Biochemist: The target is a bacterial DUF4325 domain-containing protein: MSYTIDLELYRTKGAKIFTGRDRGREVRIACKIDSVAEQYDKIDIIIPSDLFSINPSFFEELFINVVKKYKEDKFYEKFNFMNKGEYPYEKPLKEAIKRILRENTALD

The starting binder is a nanobody: QVQLQESGGGLVQPGGSLRLSCAASGSTFSLYVFGWYRQPPGKQREWVATILTSGRTDYADSVKGRFAISRDNAKNTVYLQMNDLKPEDTAVYYCNANVGIKQSWGQGTQVTVSS

Computed backbone of the complex, before any changes:
């Protein structure tokens, strides 16, 4: 059972970037990613074409709860990423996950 | 990791049809998002179509209404039915599989549409 989150639906008018913690939080709430992750086994994330950048802070706020809950391995088992464009979203995503988990693993 | 092998490319006249196949092996097929990309001569590779794990599909504007992506989980195969082919559809077509952030690519199959 799977669910789709198309980030195109959450792109601000005219924007070629996803940036900012506030925007990441707004999208997290709007797409209901935290509750969707509890309800569905697979979540397909679509990265829009023609993006110039996605900032790590945006991904950090978007995924903060699901990465804390599921950790890295389970997060990647639950979330698939489909890139319609050429922007290398993987770098800022990996950085965001490291930041989230570094805070979690600082107590270990 | 999934291994992908494309087939079905060839030479076809404008207005003709081809069906590309992408055989997947080595992993659980149903967990992957699949896509078709193409690289026209002298140009960058571009996205063509996607089939999600739910079976939902999406297409680049240039191919909507002419191309259809499908998957057969029993045969571990993804298809691209290409109808009403045009010279600008000439490209090497690549199958792509995604799980998490990991991507796998096939070696490509040549499609040539010439008058």
């Amino acid at each position: 059972m799977s669910y789709t989150i198309d980030l195109e639906l959450y792109r601000t008018k005219g924007a070629k970037i996803f940036t900012g913690r506030d925007r990441g939080r707004e999208v997290r709430i709007a797409c209901k990613i935290d509750s969707v992750a509890e309800q569905y086994d697979k979540i397909d994330i679509i990265i829009p074409s023609d993006l110039f950048s996605i900032n790590p802070s945006f991904f950090e706020e978007l995924f903060i709860n699901v990465v804390k809950k599921y950790k890295e391995d389970k997060f990647y088992e639950k979330f698939n990423f489909m890139n319609k464009g050429e922007y290398p979203y993987e770098k800022p995503l990996k950085e965001a996950i490291k930041r989230i988990l570094r805070e979690n693993t600082a107590l270990d | 990791q999934v291994q992908l092998q494309e087939s079905g490319g060839g030479l076809v006249q404008p207005g003709g049809s081809l069906r590309l196949s992408c055989a997947a092996s080595g992993s659980t097929f149903s967990l992957y998002v699949f896509g078709w990309y193409r690289q026209p001569p002298g140009k960058q590779r571009e996205w063509v179509a996607t089939i999600l794990t739910s079976g939902r599909t999406d297409y680049a504007d240039s191919v909507k209404g002419r191309f259809a992506i499908s998957r057969d989980n029993a045969k571990n195969t993804v298809y691209l039915q290409m109808n009403d082919l045009k010279p600008e559809d000439t490209a090497v077509y690549y199958c792509n599989a995604n799980v998490g952030i990991k991507q796998s690519w096939g070696q490509g199959t040549q499609v040539t549409v010439s008058s």

How does it sit?

Structural biologist: All the structures and outcomes here are model predictions rather than experimental findings. Numbering is sequential along each chain, not an antibody scheme.

The nanobody lies across the target's strands. In CDR2, Thr53 and Ser54 hydrogen-bond to target Ser2, Leu52 rests on target Thr4, Asp44 and Ile46, and Asp58 pairs with target Lys84. Binder Val33, Tyr37 and Thr50 gather around target Met82. In CDR3, the Gly100 backbone bonds to the target strand at Phe79 through Phe81, while Ile101 nestles among target Tyr76, Phe81, Tyr89 and Lys94.

Biochemist: Is binding enhanced by changing the binder with Asp58Thr?

Structural biologist: No, predicted binding is greatly diminished. Threonine lacks the negative charge that made the salt bridge to target Lys84, and the variant has no reliable placement. That suggests the charge pair matters. The starting sequence remains our working design.

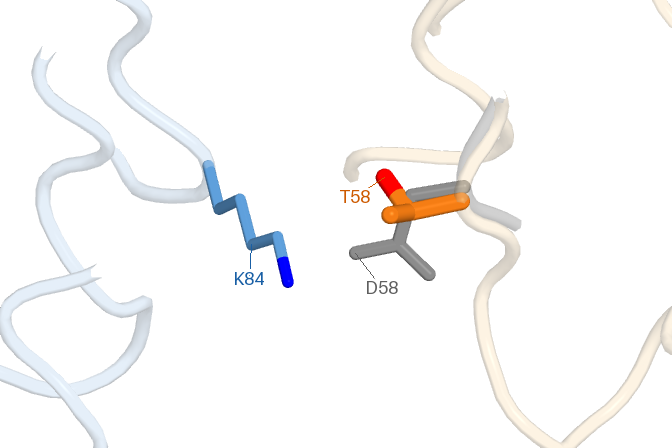
Asp58Thr beside target Lys84, with the old side chain gray, the new one orange and target residues blue. Dashes in these pictures mark polar contacts in a single prediction; the description keeps to bonds found in a majority of the models.

Biochemist: Is the variant with Thr50Ile, Asn98Gly and Gly100Ala a tighter or a looser binder?

Structural biologist: Tighter, as modelled, so it becomes the working design. Ile50 keeps target Met82 and also reaches Ile46. Gly98 gives up asparagine's faint contacts. Ala100 gains packing against target Tyr76 and keeps backbone bonds to Asn80 and Phe81, though not Phe79. Elsewhere, binder Gln103 switches its hydrogen bond from target Glu90 to the Phe81 backbone, and binder Val33 leaves target Asn80. Added nonpolar packing plausibly helps, but no single change can take the credit.

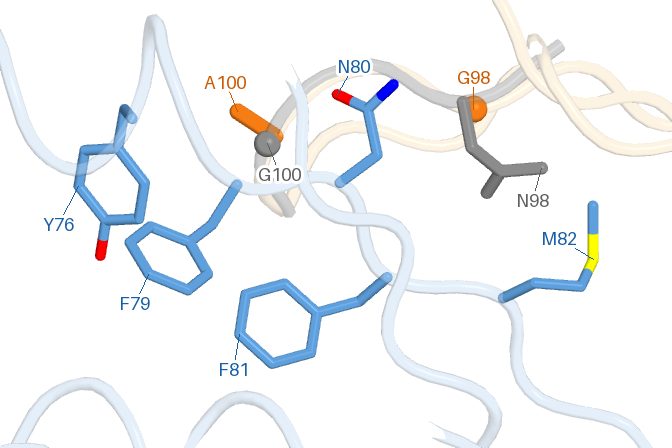
Gly100Ala and Asn98Gly with target Tyr76, Phe79, Asn80, Phe81 and Met82.

Biochemist: Is binding worse or better with Val33Gly, Ser54Thr and Asp58Thr?

Structural biologist: Much worse in the prediction, with no convincing bound arrangement. Glycine removes the CDR1 side chain that lay against target Asp44 and Met82, threonine adds a branch near target Ser2, and the charge facing Lys84 disappears again. Any of these could contribute.

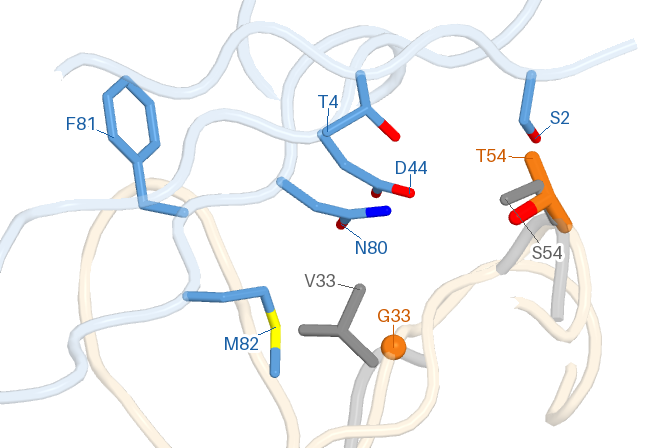
Val33Gly and Ser54Thr with target Ser2, Thr4, Asp44 and Met82.

Biochemist: Should I expect Val33Ala alone to boost binding?

Structural biologist: No, expect a decline. Alanine still meets target Met82 but no longer reaches Asp44. Binder Gln103 gains a hydrogen bond to target Tyr89, apparently too little to replace the space-filling of valine's branched side chain.

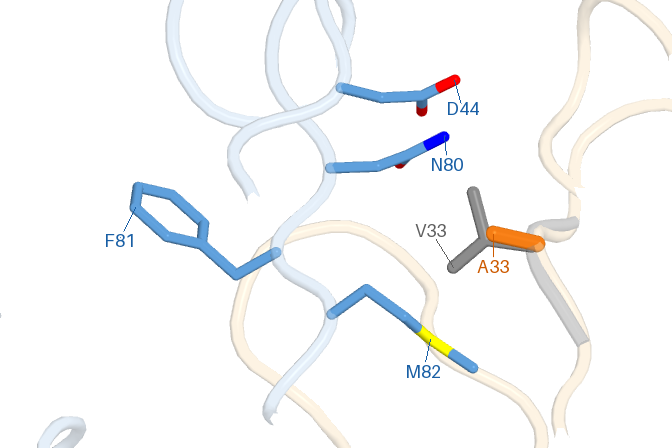
Val33Ala with target Asp44, Asn80, Phe81 and Met82.

Biochemist: Is binding lower or higher after Leu31Asp, Val33Thr and Phe34Glu?

Structural biologist: Lower, by the prediction. The contacts don't explain it, since these CDR1 positions keep the same partners. Adding negative charges and a hydroxyl to a loop facing target Asp44 and Met82 might be unfavorable, but that is conjecture.

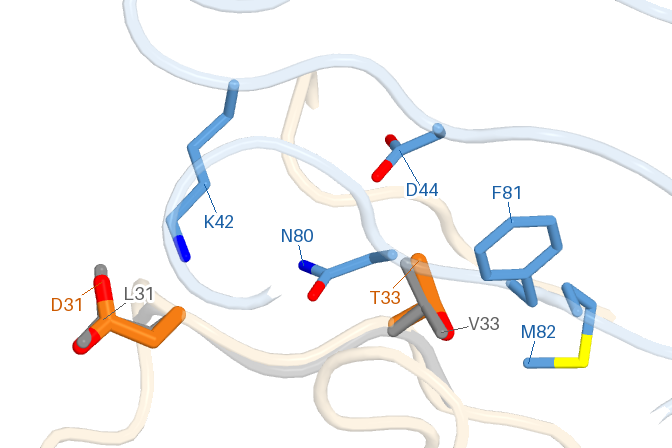
Val33Thr and Leu31Asp with target Lys42, Asp44, Asn80 and Met82.

Biochemist: Any binding penalty from Ser54Ile?

Structural biologist: Yes, a large predicted penalty, and the binder's position becomes uncertain. Ser54 bonds to target Ser2 through its backbone, which isoleucine could also do in principle. Perhaps this part of CDR2 cannot accommodate a bulky, branched side chain.

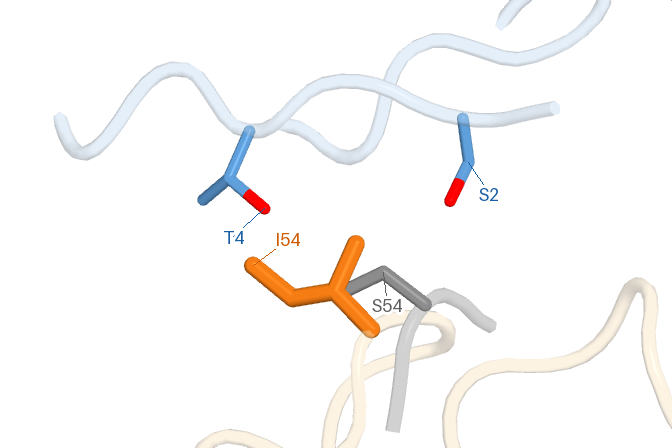
Ser54Ile beside target Ser2 and Thr4.

Biochemist: Does Leu31Asn enhance binding?

Structural biologist: Yes, modelled binding is enhanced, and Asn31 joins the working design. It retains leucine's backbone hydrogen bond to target Asn80 and now also lies against target Lys42. A polar amide may suit that charged neighborhood better than a hydrocarbon does.

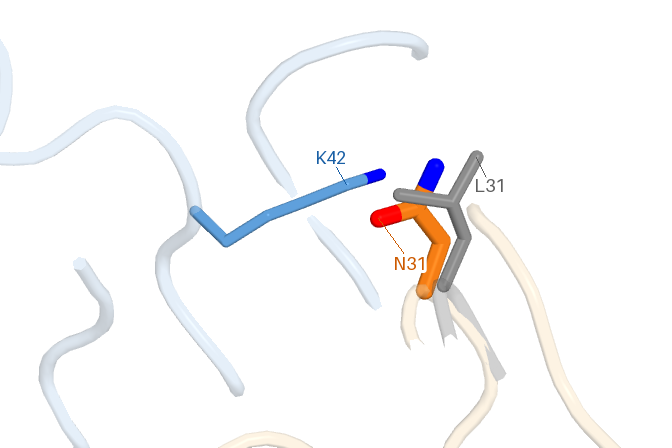
Leu31Asn beside target Lys42.

Biochemist: Relative to that design, is Gly98Ala tighter or looser?

Structural biologist: Tighter in the prediction, so it is carried forward too. Glycine only grazes target Asn80, whereas alanine also brushes Phe81 and Met82. Such light contacts are a thin explanation. The methyl group may fill a small gap or make CDR3 less flexible.

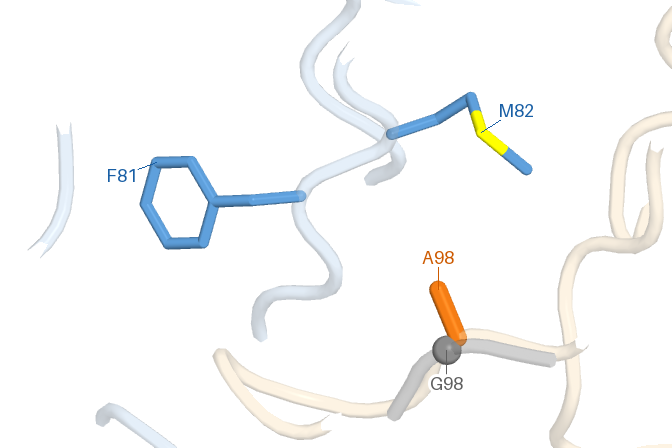
Gly98Ala beside target Phe81 and Met82.

Biochemist: Is binding worse or better with Asn31Gln, Phe34Tyr and Ala100Asp?

Structural biologist: Far worse, as computed, and no dependable complex emerges. Aspartate puts a charge where alanine's methyl met target Tyr76, which could be costly. But the side chains beside target Lys42 and near Met82 also grow, so the cause is unresolved.

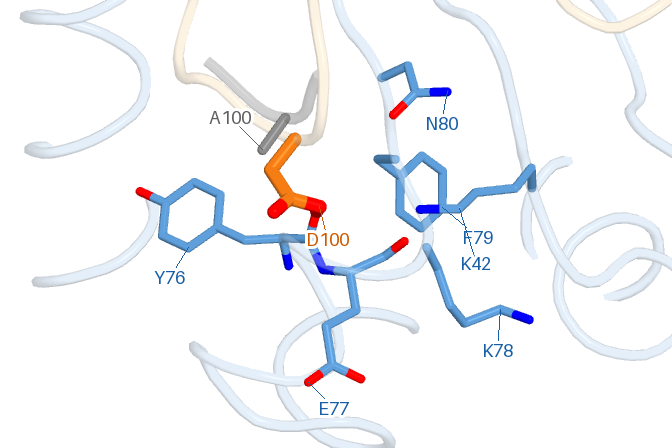
Ala100Asp with target Lys42, Tyr76, Phe79 and Asn80.

Biochemist: Should I expect a boost from Thr53Ser, Asp58Val and Ile101Trp?

Structural biologist: No, expect a steep decline. Ser53 keeps threonine's hydrogen bonds but loses its packing against target Asp44. Val58 forfeits the salt bridge to target Lys84. Trp101 retains target Tyr76 and makes a backbone hydrogen bond to Tyr89, but loses isoleucine's snug fit against Phe81, Tyr89 and Lys94. Binder Ile50 also slips off target Ile46. New packing elsewhere, against target Lys84 and Met82, apparently cannot compensate.

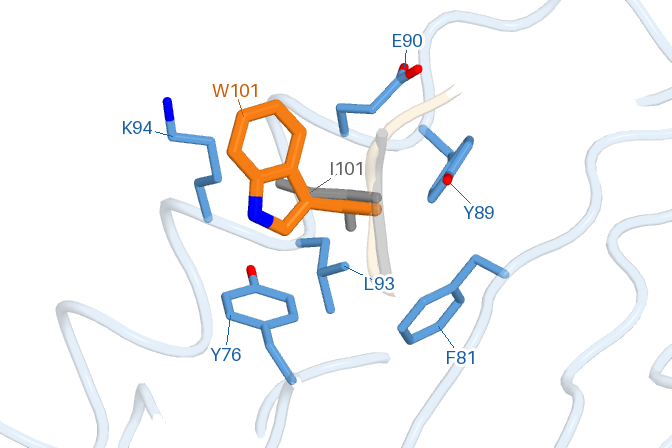
Ile101Trp with target Tyr76, Phe81, Tyr89 and Lys94.

Biochemist: Is binding lower or higher after Asn96Phe?

Structural biologist: Predicted binding is lower. At the base of CDR3, asparagine hardly reaches target Met82, while phenylalanine presses against it. However, the working design's salt bridge between framework Arg45 and target Glu86 is lost, which may outweigh the extra packing.

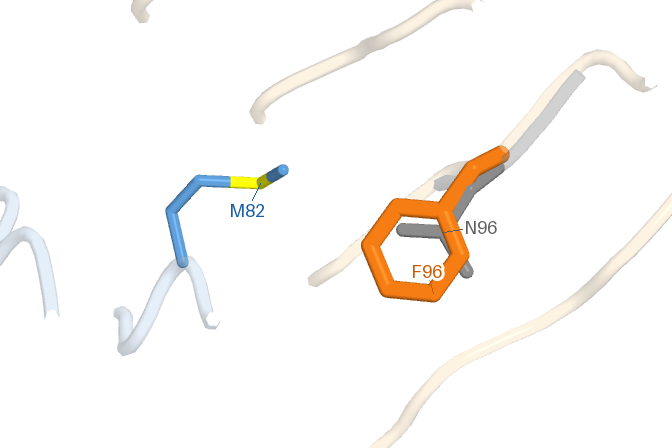
Asn96Phe beside target Met82.

Biochemist: Any penalty from Val99Thr?

Structural biologist: Yes, a heavy one is predicted, with no trustworthy fit to the target. Val99 only skims target Lys42 and Asn80, so its contacts don't account for this. Swapping a methyl for a hydroxyl might disturb the shape of CDR3.

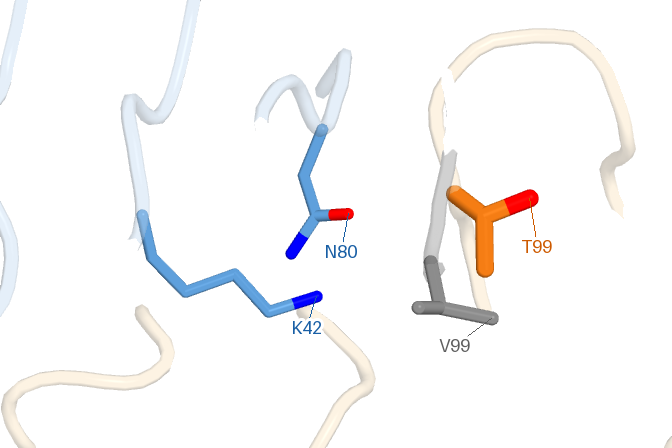
Val99Thr beside target Lys42 and Asn80.

Biochemist: Is binding enhanced by Thr53Pro?

Structural biologist: No, it is sharply diminished in the model. Threonine hydrogen-bonds to target Ser2 and Asp44, and holds Asp44 through its backbone too. Proline has neither a hydroxyl nor a backbone NH, and those bonds vanish. The disruption spreads along CDR2: Leu52 leaves target Asp44 and Ile46, and Ser54 loses its bond to target Ser2.

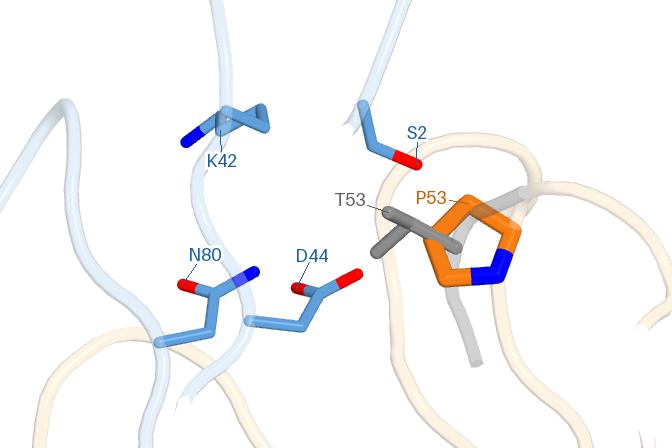
Thr53Pro with target Ser2, Lys42, Asp44 and Asn80.

Biochemist: Do Ile50Gln, Thr53Ser and Asp58Tyr make a tighter or a looser binder?

Structural biologist: A much looser one is predicted, and it cannot be placed with confidence. Glutamine brings a polar group to the greasy target pair Ile46 and Met82, serine drops a methyl beside target Asp44, and tyrosine cannot form the salt bridge to target Lys84. Their effects can't be separated.

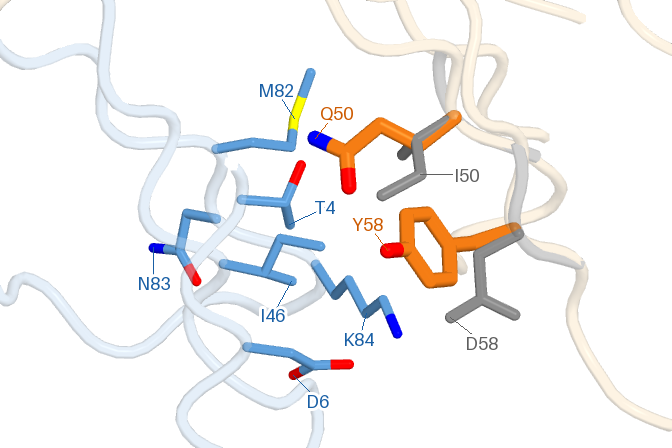
Asp58Tyr and Ile50Gln laid onto the earlier design's pose, with target Asp6, Ile46, Met82 and Lys84.

Biochemist: Is binding worse or better with Val33His, Val99Gln and Ala100Leu?

Structural biologist: Far worse, according to the model, which finds no clear binding mode. Val33 had fitted against target Asp44, Asn80 and Met82, and Ala100 against target Tyr76. All three replacements are larger, so crowding along the target strand is a reasonable guess.

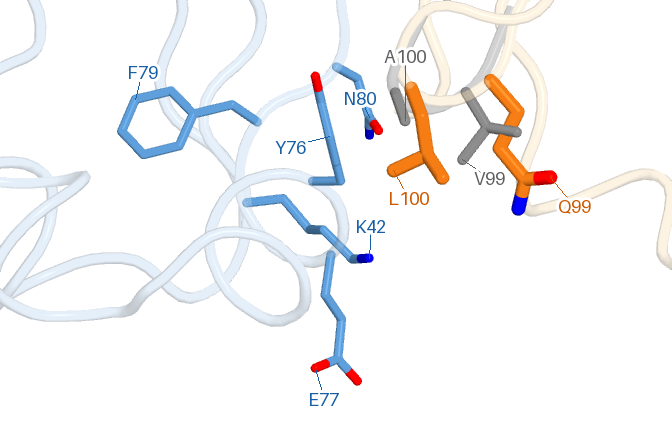
Ala100Leu and Val99Gln with target Lys42, Tyr76, Phe79 and Asn80.

Biochemist: Should I expect Asn96Tyr to boost binding?

Structural biologist: No, expect essentially no change, so the working design keeps Asn96. Like phenylalanine, tyrosine turns a glancing contact with target Met82 into real packing, this time without costing binder Arg45 its salt bridge. An aromatic ring here seems to offer no net gain.

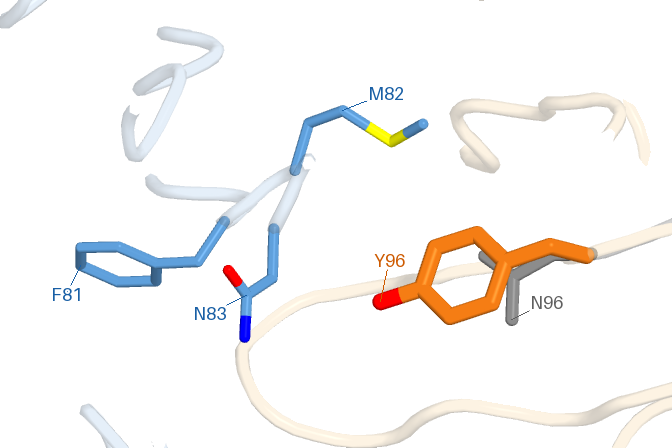
Asn96Tyr with target Phe81, Met82 and Asn83.

Biochemist: Is binding lower or higher after Val33Gln, Ala100Thr and Ile101Gly?

Structural biologist: Much lower, as predicted, with no well-defined complex. Glycine deletes the side chain that sat among target Tyr76, Phe81, Tyr89 and Lys94, while the other changes put larger, polar groups in place of compact nonpolar ones. Each may contribute.

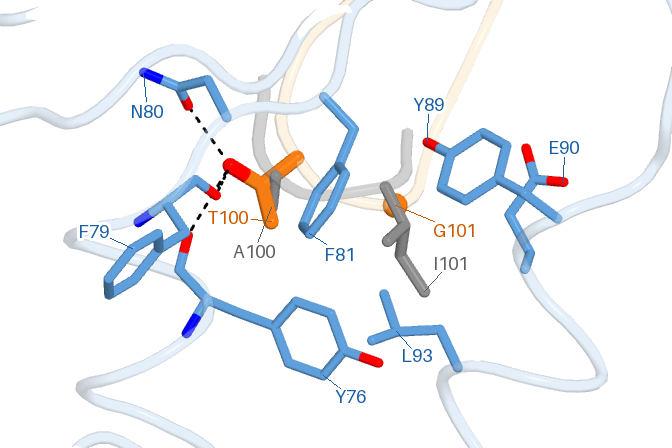
Ala100Thr and Ile101Gly with target Tyr76, Asn80, Phe81 and Tyr89.

Biochemist: Any penalty from Asn31Gly, Phe34Tyr and Ala100Gly?

Structural biologist: Yes, a large computed penalty. Both glycines keep their backbone hydrogen bonds, but the packing against target Lys42 and Tyr76 is gone. Tyr34, like phenylalanine, scarcely meets target Met82. Lost packing and floppier loops could explain it, though the tyrosine can't be excluded.

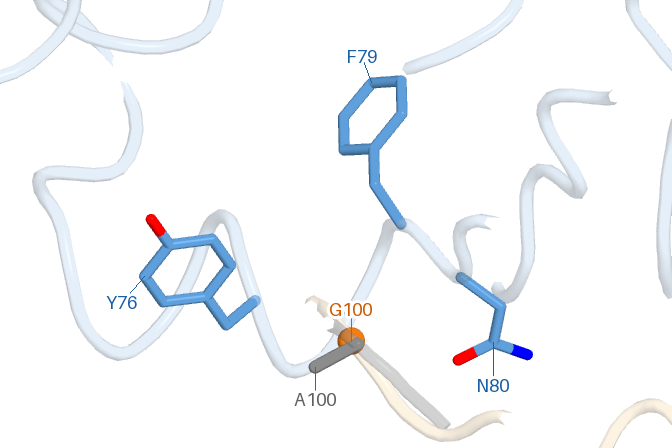
Ala100Gly with target Tyr76, Phe79 and Asn80.

Biochemist: Which design comes out best overall?

Structural biologist: The one carrying Leu31Asn, Thr50Ile, Asn98Ala and Gly100Ala. It is predicted to bind far better than the start, with a confidently modelled interface: QVQLQESGGGLVQPGGSLRLSCAASGSTFSNYVFGWYRQPPGKQREWVAIILTSGRTDYADSVKGRFAISRDNAKNTVYLQMNDLKPEDTAVYYCNAAVAIKQSWGQGTQVTVSS

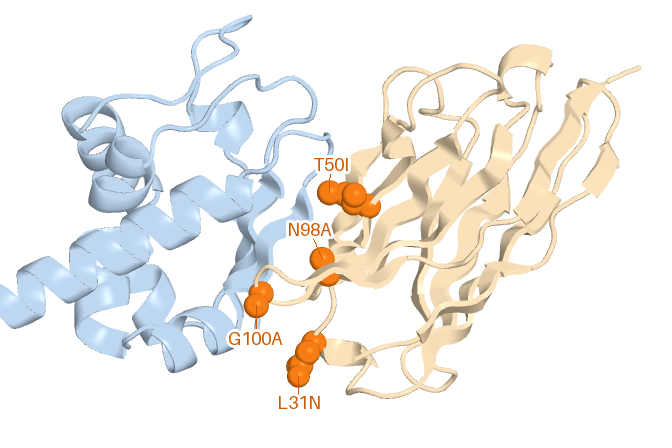
The whole final complex, with the target pale blue, the binder pale orange and side chains that differ from the start as orange spheres.

Biochemist: So what does this target want from a binder?

Structural biologist: The predictions favor polar anchors around compact nonpolar packing. In CDR2, that means Thr53 bonding to target Ser2 and Asp44, a small Ser54, and Asp58 opposite target Lys84, even though it lies near the like-charged target Asp6. Binder Val33, Ile50 and Leu52 cover the patch around target Ile46 and Met82, with polar Asn31 beside target Lys42. Framework Tyr37, Arg45 and Trp47 meet target Asn83, Glu86 and Lys84 respectively, though no variant replaces them.

In CDR3, the predictions favor alanine over glycine at 98, valine at 99, a small Ala100 whose backbone pairs with the target strand, and aliphatic Ile101 among the target's aromatic rings.

They disfavor removing the charge at binder position 58, proline at 53, isoleucine at 54, threonine at 99 and shrinking Val33, and they show no benefit from aromatics at 96. Larger or charged residues at 100, and tryptophan or glycine at 101, also look unfavorable, though that evidence comes only from combined changes.